# A nanobody against the serine-protein kinase RsbW

The target is RsbW from Urinicoccus: MNDFLSLSFPRKKDYIPVARLTTSYLASLKNLDLDTIEDLRMIVTEACNLSYFLQEDQGDISLKISLGKEEITFAISCPYPEKIKEDDGSLMSESIIRSLADDLDYRDSTMLIFKSIYTDQ

The starting nanobody (VHH) is: QVQLVESGGGLVQAGGSLRLSCAASGAPGQLEYMTWFRQAPGKEREFVAAVFLDVFMTTYLPSVKGRFTISRDNAKNTVYLQMSSLKPEDTAVYYCGGVLTPGGKTVVRRVYWGQGTQVTVSS

Modelled complex:
């Protein structure tokens, strides 16, 4: 059973810091080092930016952060992932996420991001 | 308009070091973060490192962790990439990028890119 937190917030950049703070707290429960926490903070920031940019219909942003034994998973609303290729800002955000995370998938209007937190060094 | 100018590239042997600089002008205080990407011939542009300008937060491509360090000098509006233990696979054009979100709009992001500086690592 994974621990998790679900957030729903208006489509406003003011709430991105809340997503980062929540991510930092959950990562600290696993005693992850500061470098890993900063990677996760960048991942969730760029995920929020993509969701905000790609969500044209002004719906709320839905974010679920799941904390497992060996991974952290982000699930964030992303109804129009095909639009990423339309501008450099969206491409940069996706490239950063793919560089820092282990996997990125789009399913059912959701962006799924997987990051291993292995203890094998 | 924000302008970014890279410098410091060159030819170096494997195991060597280089320091890249990216000078920002034209209202650099509005940037959220600055980043380094690189592009080898025939490949897509790849993220290397980023630093947030308002809060200290840095992150790196896993393959360069421990070898590259991103830093900033706010007094000079300059971001540096110190590259050590260079490998032939680090050969690429390195681009400095800056991200700005214009005031009041949450859906628009502007990305500024420099012209690039060539790094060539010979074996």
């Amino acid at each position: 059973m994974n621990d998790f937190l679900s957030l729903s917030f208006p489509r406003k950049k003011d709430y991105i810091p809340v997503a980062r703070l929540t991510t930092s707290y959950l990562a600290s429960l696993k005693n992850l080092d500061l470098d890993t926490i900063e990677d996760l903070r960048m991942i969730v920031t760029e995920a929020c930016n993509l969701s905000y940019f790609l969500q044209e219909d002004q719906g709320d942003i839905s974010l679920k952060i799941s904390l497992g034994k060996e991974e952290i998973t982000f699930a964030i609303s992303c109804p129009y992932p095909e639009k990423i290729k339309e501008d450099d800002g969206s491409l940069m955000s996706e490239s950063i996420i793919r560089s820092l995370a282990d996997d990125l998938d789009y399913r059912d209007s959701t962006m799924l991001i997987f990051k291993s937190i292995y203890t094998d060094q | 308009q924000v302008q970014l100018v890279e410098s410091g590239g060159g030819l170096v042997q494997a195991g060597g070091s280089l320091r890249l600089s990216c000078a920002a002008s034209g209202a650099p205080g509005q940037l959220e973060y600055m980043t380094w990407f690189r592009q080898a011939p025939g490949k897509e542009r790849e993220f290397v490192a980023a630093v947030f300008l308002d809060v200290f937060m840095t992150t790196y491509l896993p393959s360069v962790k421990g070898r590259f360090t991103i830093s900033r000098d706010n007094a000079k509006n300059t971001v540096y990439l110190q590259m050590s233990s260079l490998k032939p696979e680090d050969t690429a054009v390195y681009y400095c990028g800056g991200v700005l979100t214009p005031g009041g709009k949450t859906v628009v992001r502007r990305v500024y890119w420099g012209q690039g500086t060539q790094v060539t690592v010979s074996s």

The site is mostly helical. Target Met42, Met92, Ile96 and Leu100 offer a hydrophobic surface, accompanied by acidic Glu38, Asp39 and Glu46 and basic Lys13, Arg20 and Arg41. The nanobody meets it with all three CDRs and several framework residues. Numbering runs sequentially along each chain, with no antibody scheme.

Every structure here is a model, and every effect on binding comes from scoring the interface computationally rather than from experiment. Each mutant is built on and compared with the template, the best design so far.

## CDR3 and the surface around target Lys13

T101S shortens a CDR3 threonine that only grazes target Lys13. Computed binding is essentially unchanged, and the starting design remains the template. The serine holds no steady contact, so the missing methyl group probably contributes little.

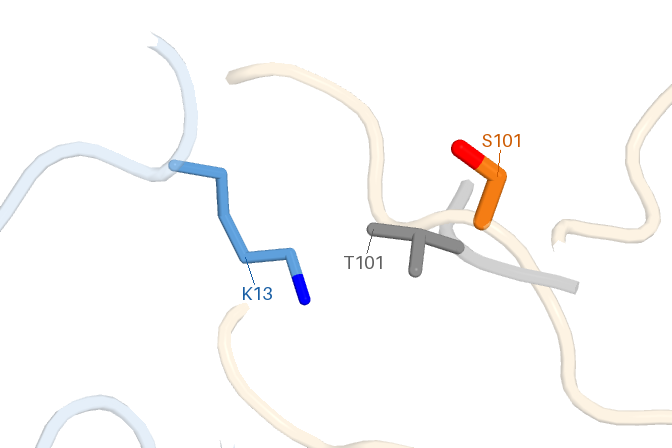
T101S beside target Lys13, with the old side chain gray, the new one orange and target residues blue. The close-ups each come from a single predicted structure, whose polar contacts are dashed; only those that persist from model to model count as bonds in the text.

V107P replaces a CDR3 valine that brushes target Arg11, Tyr52 and Phe53. Computed binding goes up, and this mutant becomes the template. The proline rests against Arg11 and Tyr52, while binder Tyr33 gains contact with target Met42. Closer packing may explain the gain, and proline's ring may also steady the loop.

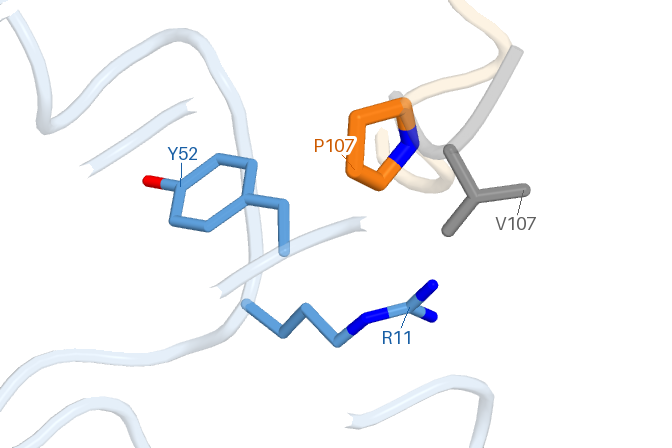
V107P with target Arg11 and Tyr52.

T35M/T59M/T101W enlarges three binder threonines. Thr35 skims target Met92, Thr59 hydrogen-bonds to Asp39 and touches Met42, and Thr101 now lies against Lys13, with a backbone hydrogen bond. The mutant scores far below the template. Binder Met35 reaches Met92 and Trp101 spreads across target Lys13, Ile16, Asn49, Tyr52 and Phe53, but Met59 cannot keep the bond to Asp39. That loss or crowding could outweigh the added packing, though no single mutation can be blamed.

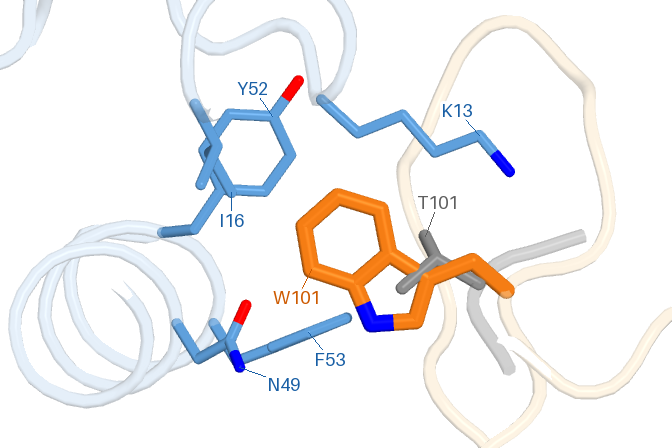
T101W among target Lys13, Ile16, Asn49, Tyr52 and Phe53.

## The helix bearing target Met42 and Glu46

Y33G removes a CDR1 tyrosine that lies on target Met42 and Glu46 and hydrogen-bonds to the latter. The mutation is predicted to be harmful. Glycine makes no lasting contact, and the nanobody shifts, with framework Phe37 leaving target Ile96 and Phe47 leaving Ser99 and Leu100. Despite new contacts elsewhere, a side chain at 33 seems to help seat the binder.

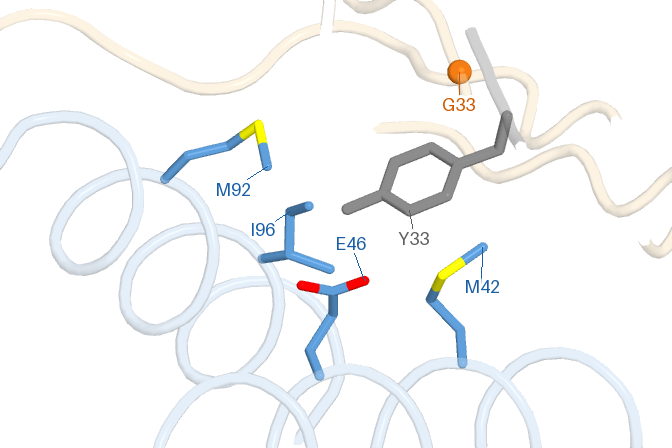
Y33G with target Met42, Glu46, Met92 and Ile96.

Y33M/M57T/R109L changes that tyrosine along with CDR2 Met57, which lies against target Arg20, Glu38 and Arg41, and CDR3 Arg109, which forms a salt bridge with Glu46, touches Asn49 and hydrogen-bonds to Ser93. Computed binding goes down sharply. Binder Met33 keeps only the Met42 contact, Thr57 hydrogen-bonds to Arg41, and Leu109 hardly reaches the target. Glu46 loses both polar partners, a plausible cost, although the three mutations are confounded.

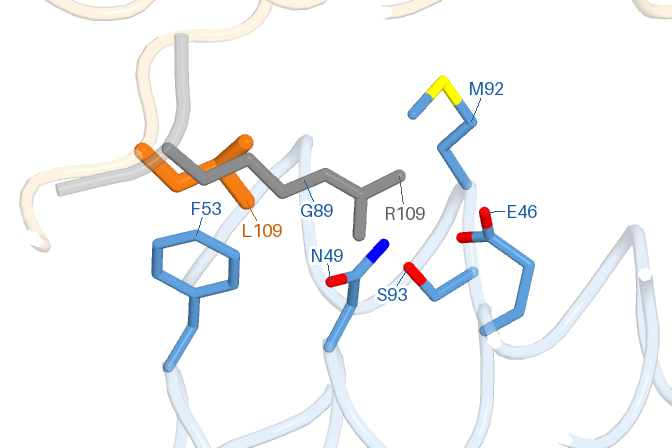
R109L with target Glu46, Asn49, Phe53, Gly89, Met92 and Ser93.

M57T alone shortens the methionine spanning target Arg20, Glu38 and Arg41. It comes out behind in the prediction. Threonine touches only Glu38, suggesting that a long, flexible side chain is better at reaching the aliphatic stems of these charged residues.

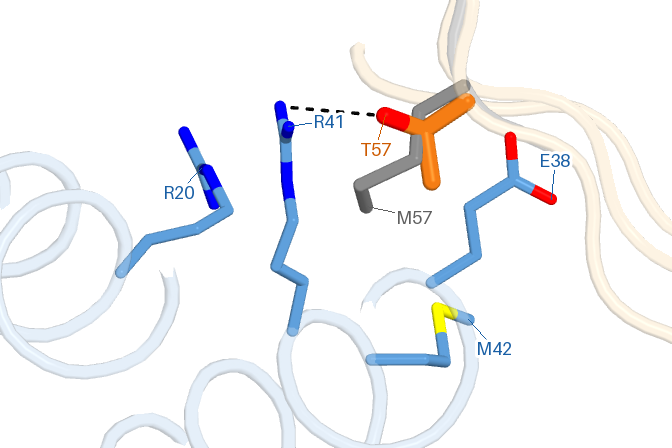
M57T with target Arg20, Glu38, Arg41 and Met42.

Y33M/T58K/V108F replaces the tyrosine on target Met42 and Glu46, a CDR2 threonine grazing Glu38, and a CDR3 valine with no regular partner. The combination is predicted to boost binding, and all three mutations enter the template. Binder Met33 turns to target Met92, Phe108 meets Phe53, and Lys58 still only grazes Glu38. The new hydrophobic contacts may more than repay the tyrosine's lost hydrogen bond, but the credit cannot be divided.

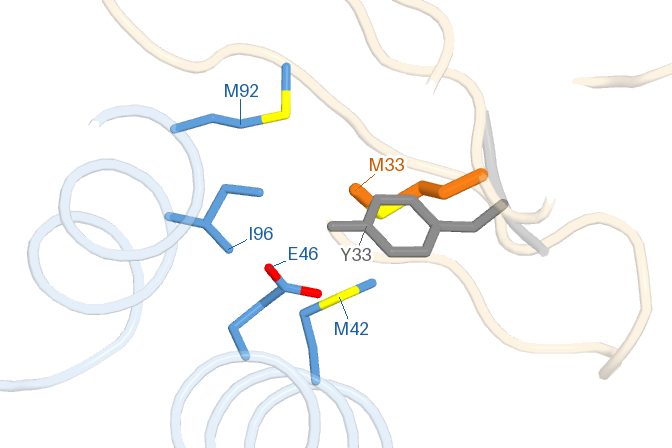
Y33M with target Met42, Glu46, Met92 and Ile96.

## Charged partners of CDR2 and CDR3

V55D puts an acid in place of a CDR2 valine that just reaches target Arg20. The mutant scores level with the template and is not kept. Asp55 does form a salt bridge with Arg20, but the cost of desolvating the charges may cancel their attraction.

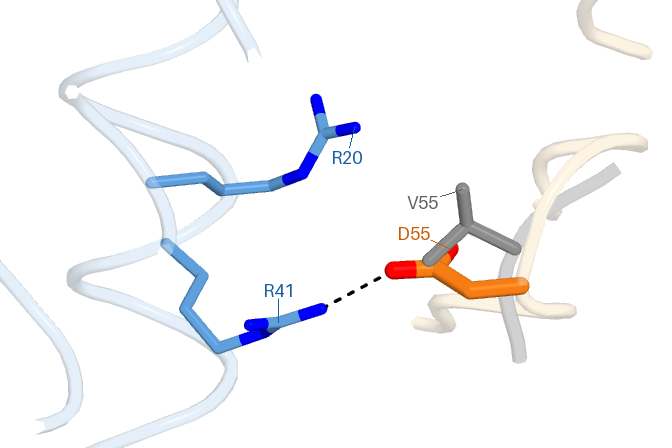
V55D with target Arg20 and Arg41.

E32D/V55D/R109L combines that mutation with changes to two salt-bridging binder residues, Glu32, paired with target Lys13, and Arg109, paired with Glu46. It comes out far behind in the prediction. Both bridges disappear, while Asp55 pairs with target Arg41 and Leu109 leans on Phe53. The new interactions appear to be poor substitutes for the old.

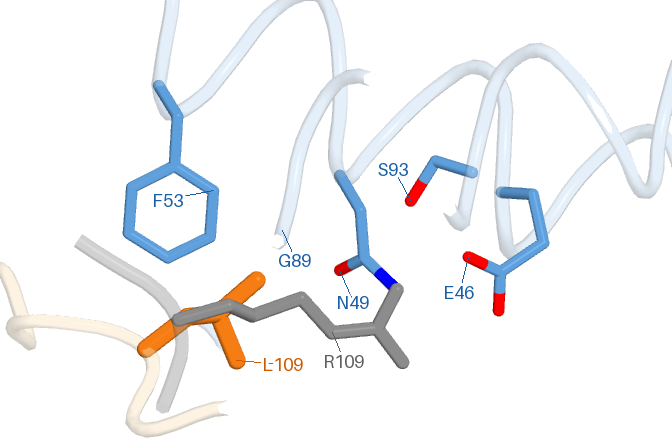
R109L from E32D/V55D/R109L, with target Glu46, Asn49, Phe53, Gly89 and Ser93.

M57T/G104A/R109L again replaces Arg109, together with Met57, now on target Arg20, Arg41 and Met42, and CDR3 Gly104, which skims Lys13. This is predicted to diminish binding greatly. Thr57 scarcely reaches Arg41, Ala104 has no steady partner, and Leu109 lies on target Phe53 and Gly89. M57T was unfavorable alone on an earlier template, so it may share responsibility with the lost arginine.

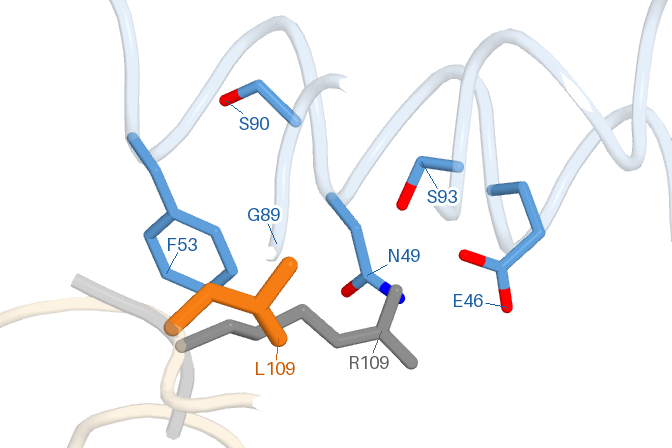
R109L from M57T/G104A/R109L, with target Glu46, Asn49, Phe53, Gly89, Ser90 and Ser93.

R109L by itself removes the arginine that engages target Glu46, Asn49 and Ser93. Computed binding goes down steeply. Leucine finds Phe53 and Gly89 but can supply neither the salt bridge nor the hydrogen bond, which probably tie CDR3 to two stretches of the target at once. This mutation alone could account for much of the loss in the three triple mutants containing it.

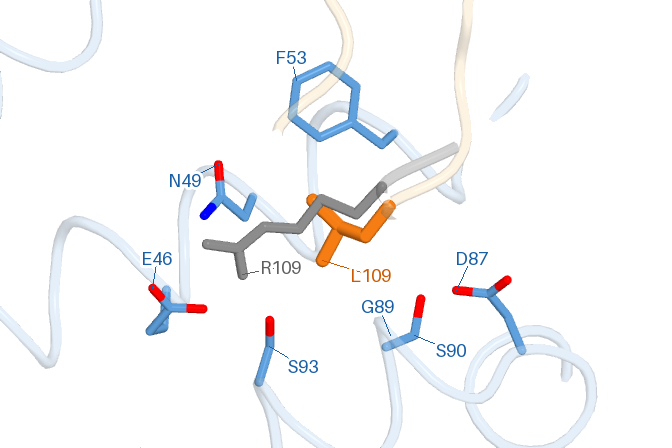
R109L alone, with target residues including Glu46, Asn49, Phe53, Gly89 and Ser93.

## The rim along CDR3

T101S returns on the current template, where the threonine rests on target Lys13. It is predicted to be harmless, with no gain, and is not adopted. Serine loosens that contact, while framework Trp113 picks up a hydrogen bond to target Asp88. These changes are presumably small or offsetting.

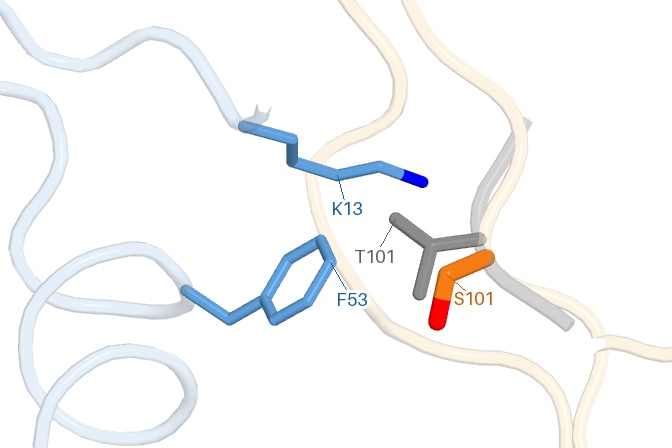
T101S with target Lys13 and Phe53.

R110K exchanges a CDR3 arginine that has no persistent target contact. Computed binding holds steady, and the template stands. Lysine is equally unengaged, which likely explains the indifference.

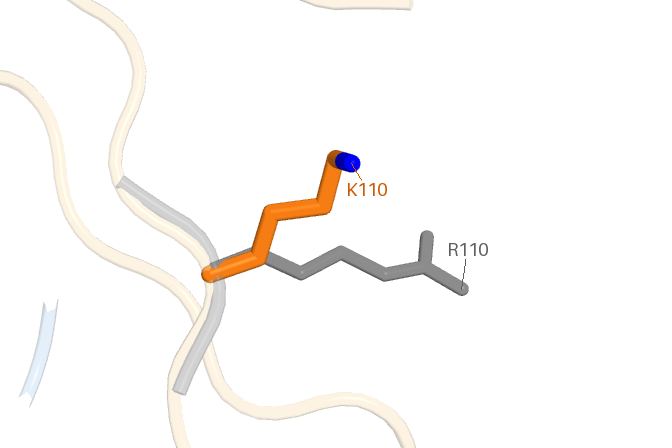
R110K, with no target residue near enough to draw.

T101Q puts a longer polar side chain in place of the threonine on target Lys13. The mutant scores about the same, so threonine stays. Glutamine makes no stable contact, suggesting again that this packing on Lys13 is worth little.

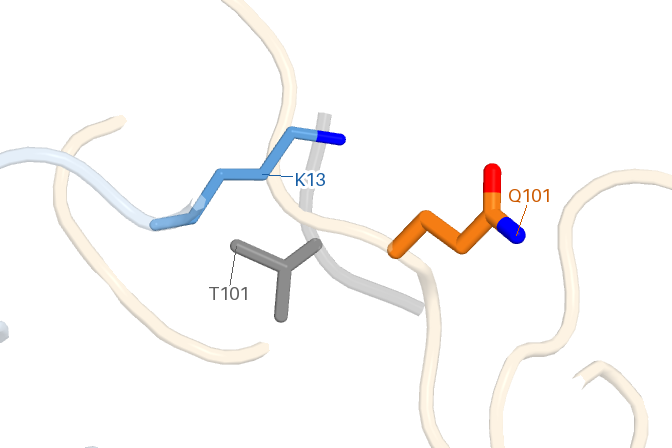
T101Q with target Lys13.

## The hydrophobic patch and its surroundings

M33F/F52P/G104R alters binder Met33 on target Met92, CDR2 Phe52 on Met42 and Thr45, and Gly104 at the fringe of Lys13. It scores below the template. Phe33 touches Met92 and Ile96, but neither Pro52 nor Arg104 holds a contact. Lost packing or backbone strain from the proline is a reasonable suspicion, though it is not isolated here.

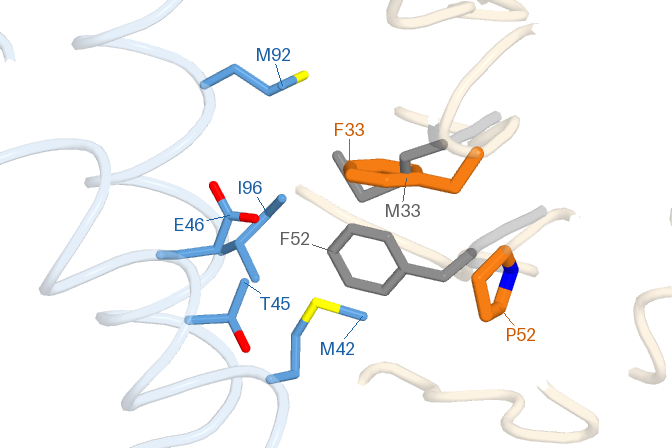
M33F and F52P with target Met42, Thr45, Glu46, Met92 and Ile96.

A50M enlarges a CDR2 alanine that lightly touches target Met42. The mutation is predicted to be harmful. Methionine reaches both Met42 and Ile96, while binder Thr101 slips off Lys13. These contacts do not readily explain the loss; the space may simply be too tight.

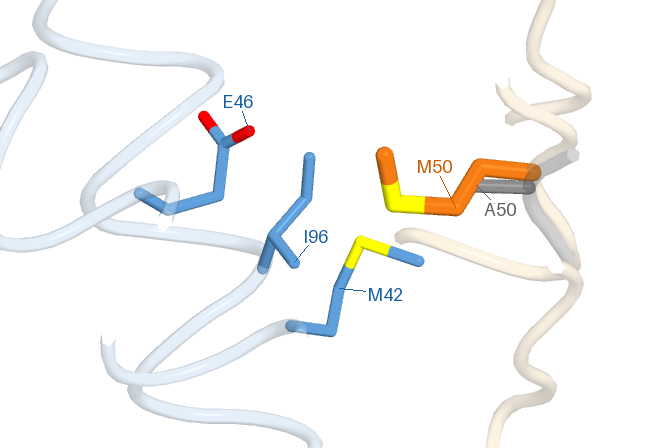
A50M with target Met42, Glu46 and Ile96.

G104Q, back in CDR3, adds a side chain to the glycine skimming target Lys13. Computed binding hardly moves, and the glycine is retained. Glutamine finds no steady partner and probably faces solvent.

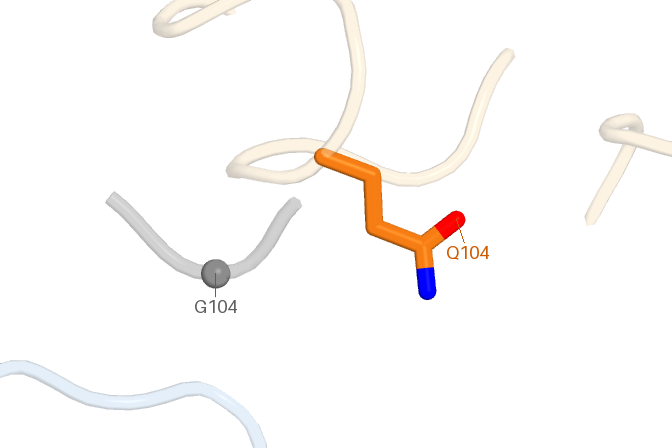
G104Q, with the old binder laid onto the new pose and no target residue close enough to draw.

F52L replaces the CDR2 ring lying on target Met42 and Thr45. The mutant comes out ahead in the prediction and becomes the template. Leucine keeps Met42 and gives up Thr45, so extra contact at this position is not the explanation. A smaller hydrophobic side chain may fit more comfortably against the helix.

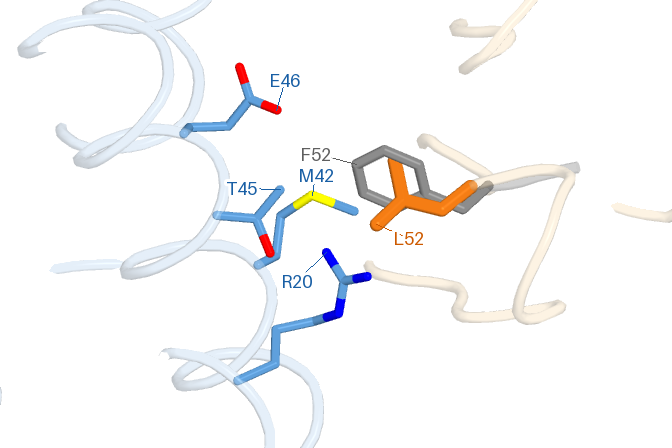
F52L with target Arg20, Met42, Thr45 and Glu46.

## The whole interface

The best design is Y33M/F52L/T58K/V107P/V108F, which scores far above the start and has a confidently predicted interface.

Its sequence is: QVQLVESGGGLVQAGGSLRLSCAASGAPGQLEMMTWFRQAPGKEREFVAAVLLDVFMKTYLPSVKGRFTISRDNAKNTVYLQMSSLKPEDTAVYYCGGVLTPGGKTPFRRVYWGQGTQVTVSS

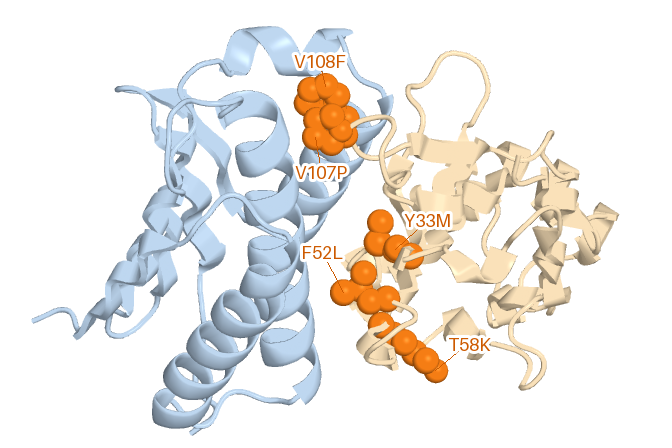
The final complex, with the target pale blue, the binder pale orange and side chains that differ from the start as orange spheres.

The predictions favor a binder that covers the hydrophobic patch and secures it with specific polar contacts. Binder Thr35, Phe37, Val99, Val111 and Trp113 surround target Met92, Met33 and Phe47 cover Ile96, and Leu52, Met57 and Thr59 meet Met42. The clearest requirement is binder Arg109, linking target Glu46 and Ser93. Binder Thr59 and Lys65 also engage target Asp39, though neither is tested alone.

Elsewhere on the binder, the models prefer proline to valine at 107, leucine to phenylalanine at 52, and methionine's reach to threonine at 57. Met33, Lys58 and Phe108 are supported only as a group. The changes to avoid are trading Arg109 for a hydrophobic residue, stripping position 33 to glycine and adding bulk at 50. The single polar mutations at 55, 101, 104 and 110 leave predicted binding about where it is, even when they add a salt bridge.